# Side-chain mutations in a minibinder against a Weissella sigma factor

The target is a sigma-70 family RNA polymerase sigma factor from Weissella, possibly a single domain of it: MNIQAIRKWLTTEWPRLLAMAHYNREYMYLPEPTGENSKFGHKIVSQVFEIFASMPYKQSNAFFLRYVLNLPLRDISAITGLTTKRNQQLLNIALANFGDAFKPIYDFSKQ

The starting design is a 91-residue minibinder: MEKLLKLFSKKEKKLAKKIIEEAKEKLESKGKEFDEEIEKEVIKRFNTFEKILDKKIKKSPPEVKEVIEILARIFVLAGMLEIIVEKKLEE

Structure prediction before any mutation:
């Protein structure tokens, strides 16, 4: 699993796709698409939201803190109240789940 | 619950309230209560997160900063509540 590729995608392409889908950041909703670009953005962004919603919040939270925000495990432990070992276990599970669910969009295991 | 909700902006409150209500329902289904002790613990951890996030945001590009601000706060709330609720249910 290429963790650096996943992080780069979530910090570069994800924001661009949110913009294409006209994600309403003020009210936190994804409007109905009106054209081909907004349809494409809407599809991808919806699938990512579904992936995060499909796993326990503690797993998706740890994933987001570590791989999107790039926080060290000690900071994640201060936030979650869990040990660094427990957070690492959650991260391993979340990474596998994300990579498997994300394959229809992009297969990060292929280089 | 009102103290915790005050941490969230108008645009965040609807989703934050939904997440808090789900945690409350889970506790009540097992005969437990979303009490002031739980609320204080969540606020404490959320304040810790905000201190760390503030340092991180100052170093991030604007487009990444915006994603961080919107998504991170809601995900962190949901994750903290799940962890704290699970501990409470094990007592």
């Amino acid at each position: 699993m290429n963790i650096q590729a996943i992080r780069k995608w979530l910090t570069t392409e994800w924001p661009r796709l949110l913009a294409m889908a006209h994600y309403n950041r003020e009210y936190m909703y994804l409007p109905e698409p009106t054209g081909e670009n907004s349809k494409f953005g809407h599809k991808i962004v919806s699938q990512v939201f579904e992936i995060f919603a499909s796993m326990p919040y503690k797993q998706s939270n740890a994933f987001f803190l570590r791989y999107v925000l790039n926080l060290p495990l000690r900071d994640i432990s201060a936030i979650t109240g869990l040990t660094t070992k427990r957070n690492q276990q959650l991260l391993n599970i979340a990474l596998a789940n994300f990579g498997d669910a994300f394959k229809p969009i992009y297969d990060f295991s292929k280089q | 619950m009102e103290k915790l909700l005050k941490l969230f902006s108008k645009k965040e409150k609807k989703l934050a309230k939904k997440i808090i209500e789900e945690a409350k329902e889970k506790l009540e289904s097992k005969g437990k209560e979303f009490d002031e002790e739980i609320e204080k613990e969540v606020i404490k951890r959320f304040n810790t997160f905000e201190k760390i996030l503030d340092k991180k945001i100052k170093k991030s590009p604007p487009e990444v900063k915006e994603v961080i601000e919107i998504l991170a706060r809601i995900f962190v709330l949901a994750g903290m509540l799940e962890i704290i609720v699970e501990k409470k249910l094990e007592e």

The binder engages the target mainly through its third and fourth helices. The site combines a hydrophobic surface, including target Phe64, Leu65, Leu69 and Ile79, with a more polar edge around Tyr57 and Lys58. All structures and binding effects described here are computed, not measured. Each round mutates the incumbent, the best binder so far, and is judged against it.

## Round 1

Mutating glutamate 22 to asparagine and glutamate 86 to arginine is predicted to weaken binding severely. In the incumbent, Glu22 only grazes target Tyr57, whereas Glu86, in helix 4, forms a salt bridge with target Lys58. The variant cannot be placed reliably on the target. Setting one positive charge against another is a plausible cause, although the two mutations are not separated.

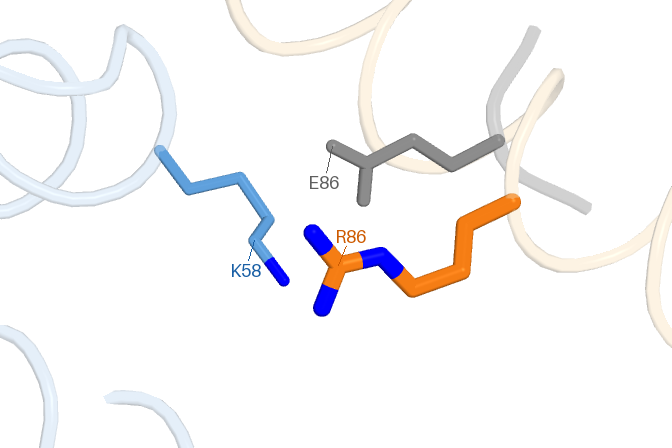
Glutamate 86 to arginine beside target Lys58, with the old side chain gray, the new one orange and target residues blue. The close-ups each come from a single predicted structure, whose polar contacts are dashed; some don't hold up in repeat predictions, and the text doesn't count them.

## Round 2

The mutant combining alanine 78 to leucine and glutamate 82 to isoleucine is classed as strongly reducing predicted affinity. Binder Ala78 rests against target Tyr57, and Glu82 hydrogen-bonds to the backbone of target Tyr57 and Lys58. No dependable binding mode emerges. Isoleucine's side chain cannot make those bonds, and leucine may crowd the tyrosine.

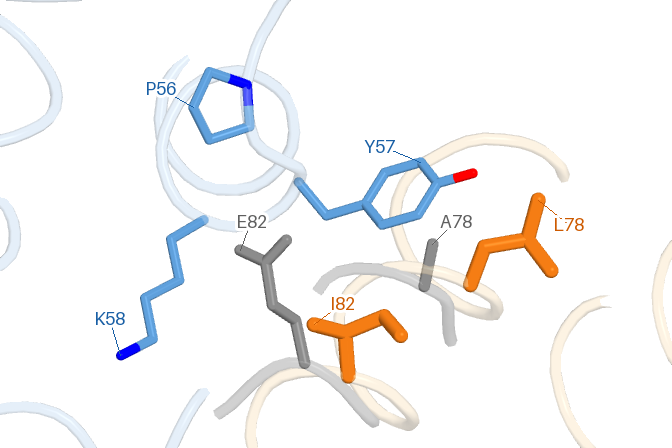
Glutamate 82 to isoleucine and alanine 78 to leucine, near target Pro56, Tyr57 and Lys58.

## Round 3

The variant with valine 76 to threonine and alanine 78 to glycine is a stronger predicted binder than the incumbent, and replaces it. Val76 only brushes target Asn61, Leu65 and Ile79; threonine, similar in shape but bearing a hydroxyl, hydrogen-bonds to Asn61. Gly78 largely relinquishes target Tyr57, which binder Ile19 now meets, while binder Arg45 loses contact with target Ile79. The polar pairing is an attractive explanation, but neither mutation is tested alone.

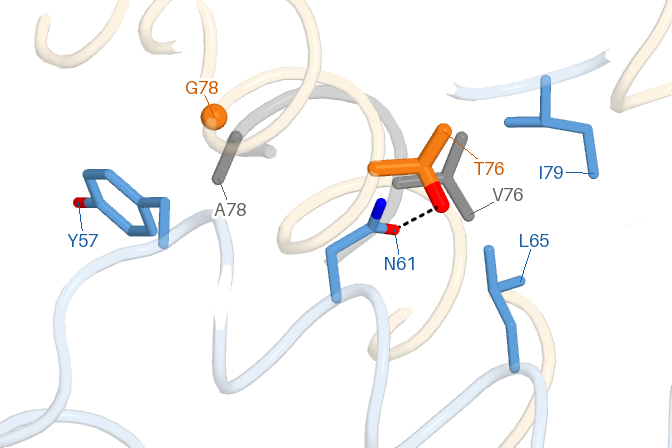
Valine 76 to threonine and alanine 78 to glycine, with target Tyr57, Asn61, Leu65 and Ile79.

## Round 4

With alanine 72 to serine and glutamate 82 to lysine, the design is expected to bind less strongly than the incumbent. Ser72 preserves the contact with target Phe64. Lys82 still touches target Lys58 but forfeits the hydrogen bonds to the target backbone, probably because an amine cannot accept them as a carboxylate does. Binder Arg45 also loses its bond to the backbone of target Ala78.

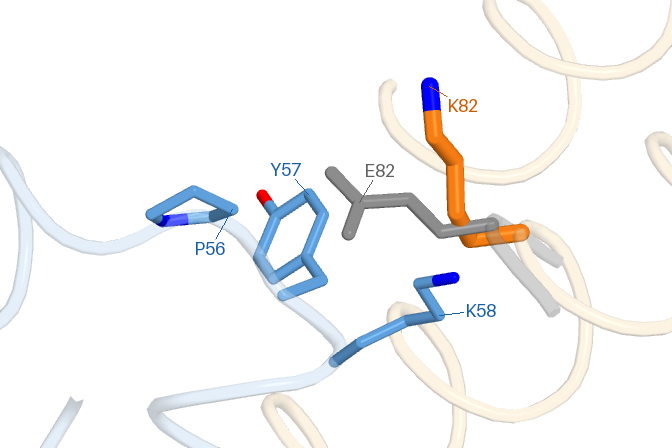
Glutamate 82 to lysine, beside target Pro56, Tyr57 and Lys58.

## Round 5

The computed effect of phenylalanine 49 to aspartate with glutamate 82 to lysine is a drastic weakening of binding. Binder Phe49, in helix 3, normally covers target Leu65 and Ile79, but the variant finds no credible pose. Since Lys82 is less damaging with its round 4 partner, the charge placed against this hydrophobic patch probably adds to the harm.

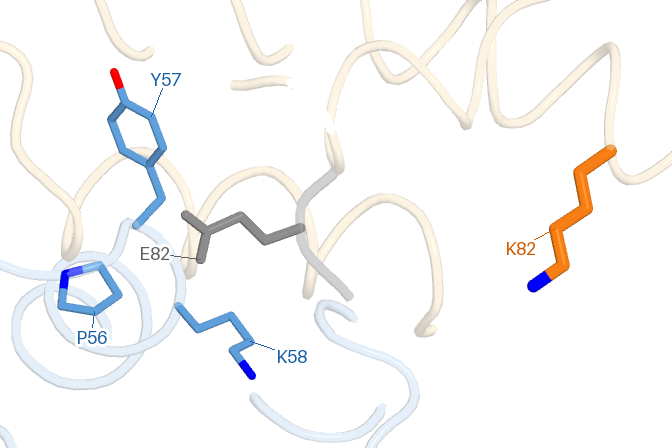
Glutamate 82 to lysine near target Pro56, Tyr57 and Lys58, with the variant laid onto the earlier design's pose.

## Round 6

Leucine 71 to methionine together with glutamate 86 to methionine is predicted to be affinity-reducing. Met71 retains the leucine's contacts with target Phe49 and Phe64. Met86, however, gives up the salt bridge to target Lys58 and finds no lasting partner, and binder Arg45 again loses its backbone bond. As in round 1, the result is consistent with a need for negative charge at position 86.

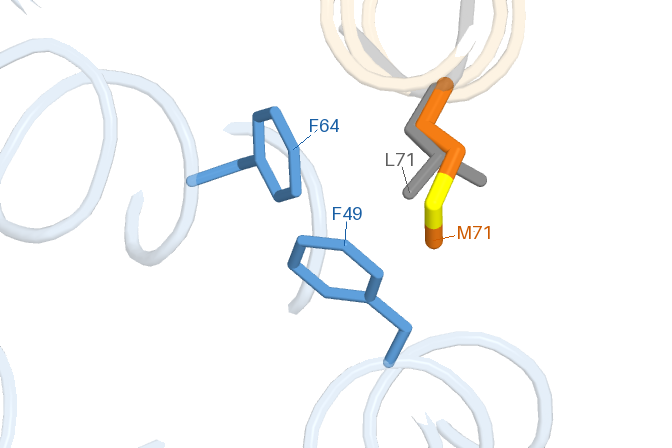
Leucine 71 to methionine against target Phe49 and Phe64, with the old binder laid onto the new pose.

## Round 7

The phenylalanine 75 to isoleucine variant is essentially no different from the incumbent in predicted binding, and is not kept. Binder Phe75, in helix 4, lies against target Phe52, Ser60, Asn61 and Phe64. The smaller isoleucine keeps Ser60 and Asn61 but reaches neither ring, and binder Ile68 and Leu71 also shed aromatic contacts. These losses are surprisingly inconsequential.

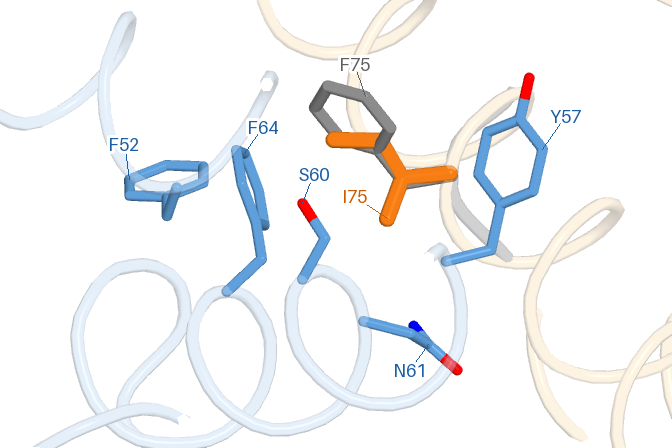
Phenylalanine 75 to isoleucine among target Phe52, Tyr57, Ser60, Asn61 and Phe64, with the old binder laid onto the new pose.

## Round 8

In the model, the variant with isoleucine 19 to tyrosine and leucine 71 to tyrosine binds less strongly than the incumbent. Tyr19 still meets target Tyr57, while Tyr71 keeps target Phe49 and Phe64 and adds Trp14. New hydrogen bonds appear elsewhere, including one from binder Glu22 to target Tyr57. The contacts do not explain the decline.

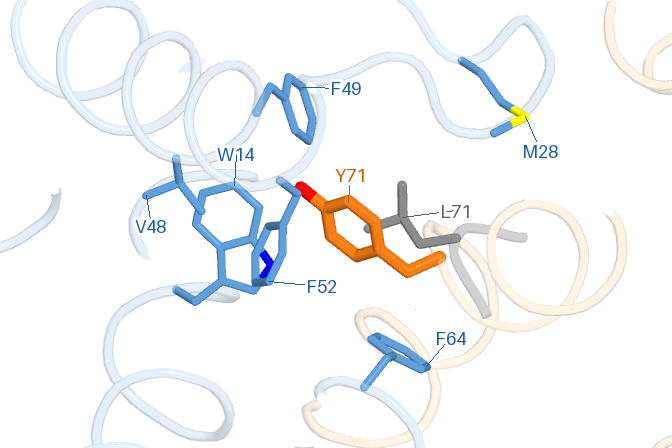
Leucine 71 to tyrosine, with target Trp14, Phe49, Phe52 and Phe64.

## Round 9

Mutating glycine 79 to glutamate sharply weakens predicted binding. Binder Gly79, in helix 4, lies just within reach of target Tyr57, Lys58 and Asn61, and with glutamate the complex no longer forms convincingly. The glycine's light contact probably reflects a close approach that leaves little room for a side chain.

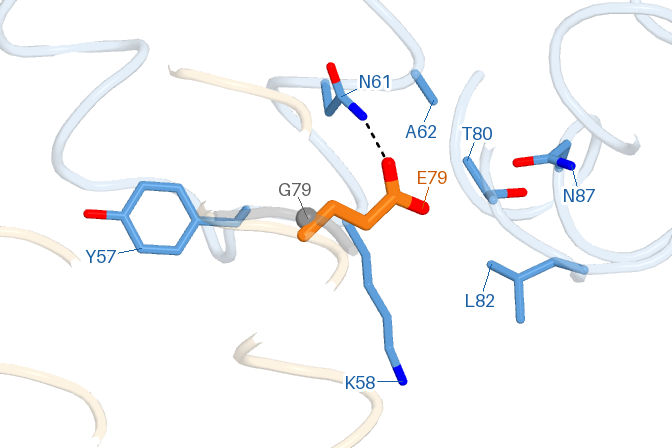
Glycine 79 to glutamate, facing target Tyr57, Lys58 and Asn61.

## Round 10

The mutant with phenylalanine 49 to asparagine and leucine 71 to isoleucine is classed as greatly lowering computed affinity. Its position on the target is uncertain, so the contacts of binder Phe49 with target Leu65 and Ile79, and of binder Leu71 with target Phe49 and Phe64, have no clear successors. With round 5, this suggests that even an uncharged polar residue suits binder position 49 poorly, though the branching of Ile71 may contribute.

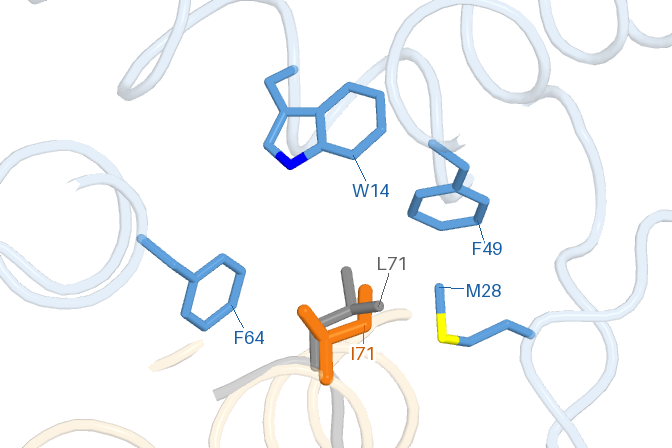
Leucine 71 to isoleucine, near target Trp14, Met28, Phe49 and Phe64.

## Round 11

The variant with isoleucine 74 to valine and phenylalanine 75 to serine roughly matches the incumbent in predicted binding, and is set aside. Binder position 74 has no persistent target contact with either residue. Ser75 abandons the target's aromatic rings but hydrogen-bonds to target Asn61, and binder Ser60 gains a bond to the backbone of target Tyr27. These may compensate, or the ring may simply contribute little, as round 7 suggests.

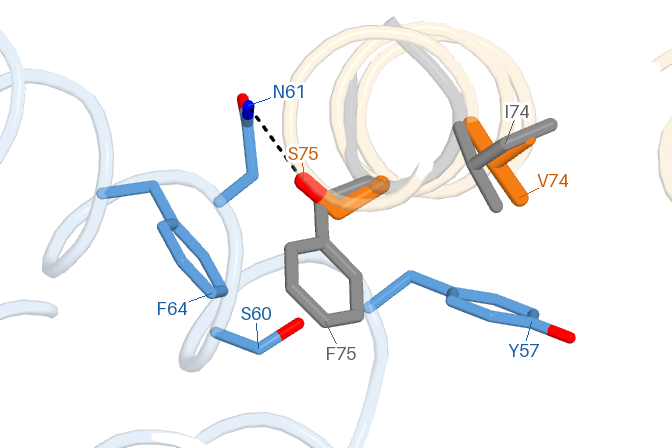
Phenylalanine 75 to serine and isoleucine 74 to valine near target Tyr57, Ser60, Asn61 and Phe64, with the old binder laid onto the new pose.

## Round 12

The serine 60 to phenylalanine variant is expected to bind more strongly than the incumbent, and succeeds it. Binder Ser60, in the loop between helices 3 and 4, makes no sustained contact in the incumbent. Phenylalanine reaches target Val68 and Leu69, so this single mutation probably helps by burying more of the target's hydrophobic surface.

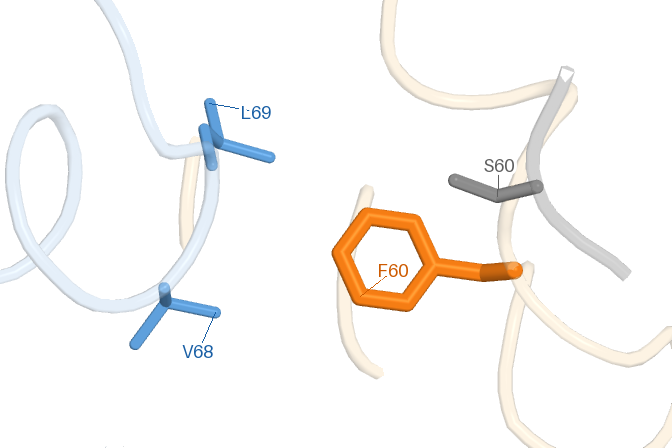
Serine 60 to phenylalanine, beside target Val68 and Leu69.

## Round 13

Leucine 53 to arginine with glycine 79 to methionine is computed to weaken binding greatly. Binder Leu53, in helix 3, normally rests on target Leu69, and the variant yields no trustworthy complex. Arginine brings charge to a hydrophobic contact, while methionine, like glutamate in round 9, may overfill the space at Gly79. Either could suffice.

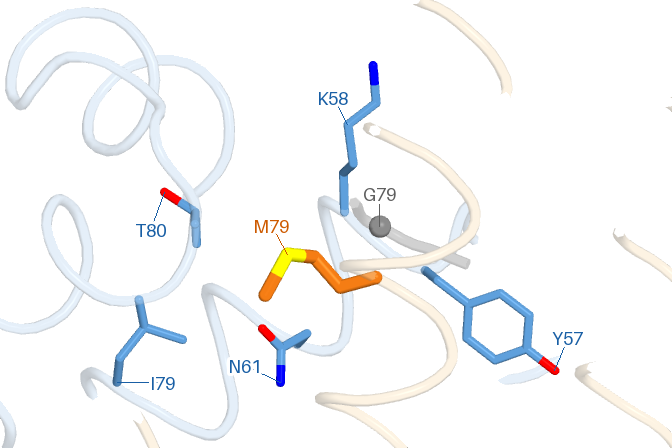
Glycine 79 to methionine, among target Tyr57, Lys58, Asn61, Ile79 and Thr80.

## Round 14

Phenylalanine 75 to isoleucine, now in the Phe60 background, is predicted to be affinity-neutral, and the incumbent stands. Isoleucine loses target Phe52, keeps target Ser60 and Phe64, and adds Asn61. Similar results in two backgrounds support the inference that binder position 75 does not require an aromatic ring.

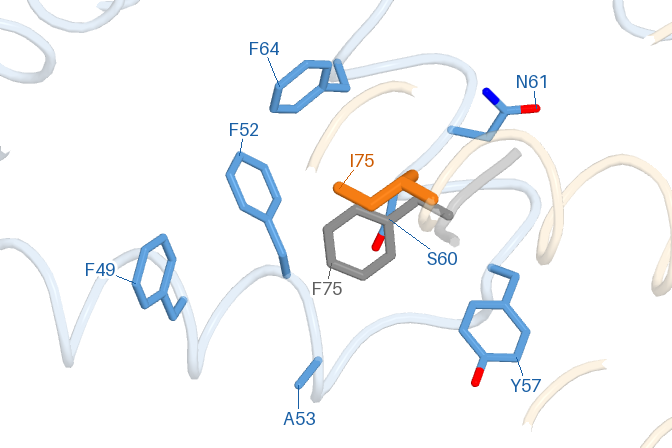
Phenylalanine 75 to isoleucine, with target Phe52, Tyr57, Ser60, Asn61 and Phe64.

## Round 15

The variant with arginine 45 to glutamine and alanine 72 to arginine is a much weaker predicted binder than the incumbent. Binder position 45 only skims the target around Ile79 to Gly81, before and after. Arg72 loses the alanine's contact with target Phe64, the binder shifts, and its Phe60 leaves target Val68. A long, charged side chain probably fits poorly where a methyl group met the ring, although Gln45 may share responsibility.

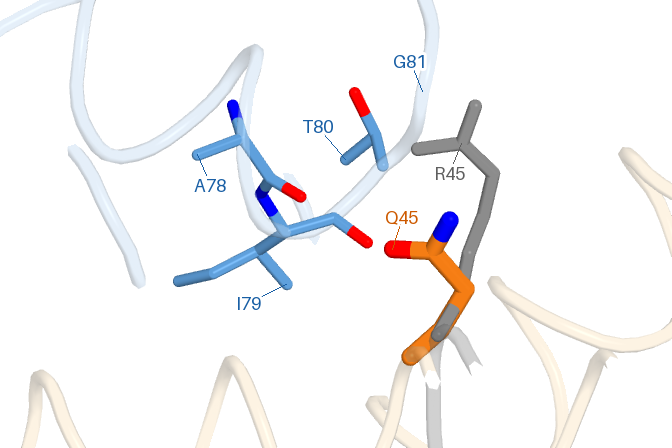
Arginine 45 to glutamine, near target Ala78, Ile79, Thr80 and Gly81.

## Round 16

With glutamate 22 to lysine and valine 64 to leucine, the design is predicted to bind more strongly than the incumbent, and takes its place. Lys22 loses the glutamate's faint contact with target Tyr57, and Leu64 touches target Leu18 more lightly than valine does. Meanwhile, binder Phe75 and Glu82 both gain contact with Tyr57. The benefit may be indirect, since the mutated residues' own contacts do not account for it.

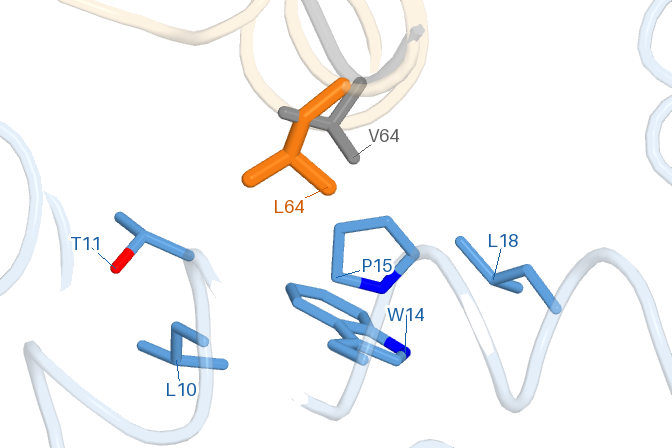
Valine 64 to leucine near target Thr11, Trp14, Pro15 and Leu18, with the old binder laid onto the new pose.

## What the target wants from a binder

The best design overall is the round 16 variant: MEKLLKLFSKKEKKLAKKIIEKAKEKLESKGKEFDEEIEKEVIKRFNTFEKILDKKIKKFPPELKEVIEILARIFTLGGMLEIIVEKKLEE

It carries Lys22, Phe60, Leu64, Thr76 and Gly78, has a confidently modelled interface, and is predicted to bind far better than the starting design.

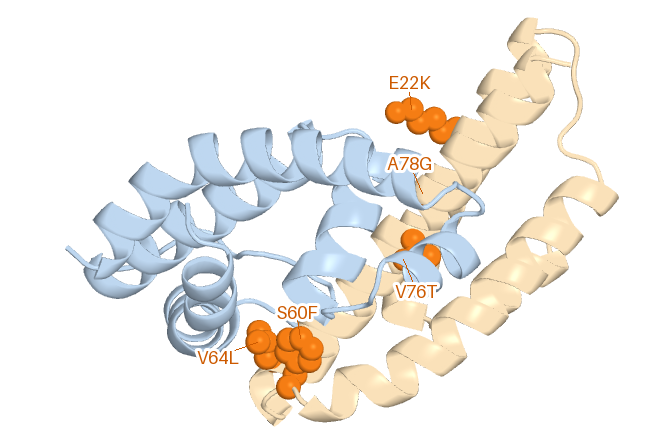
The final complex, with the target pale blue, the binder pale orange and side chains that differ from the start as orange spheres.

The predictions favor hydrophobic side chains over the target's nonpolar surface: binder Phe49 on Leu65 and Ile79, binder Leu53 on Leu69, and binder Phe60 on Val68 and Leu69. Beside target Phe64, they favor leucine at binder position 71 and alanine at 72, whereas position 75 tolerates smaller residues.

At the polar edge, they favor binder Thr76 bonded to target Asn61, binder Glu82 bonded to the backbone of target Tyr57 and Lys58, and binder Glu86 paired with that lysine. Glycine suits binder positions 78 and 79.

The features to avoid appear to be bulk at binder positions 72, 78 and 79, polar or charged residues at 49 and 53, and loss of the acids at 82 and 86. Most of these inferences rest on paired mutations; the clearest single-mutation evidence favors filling position 60 with phenylalanine and leaving Gly79 alone.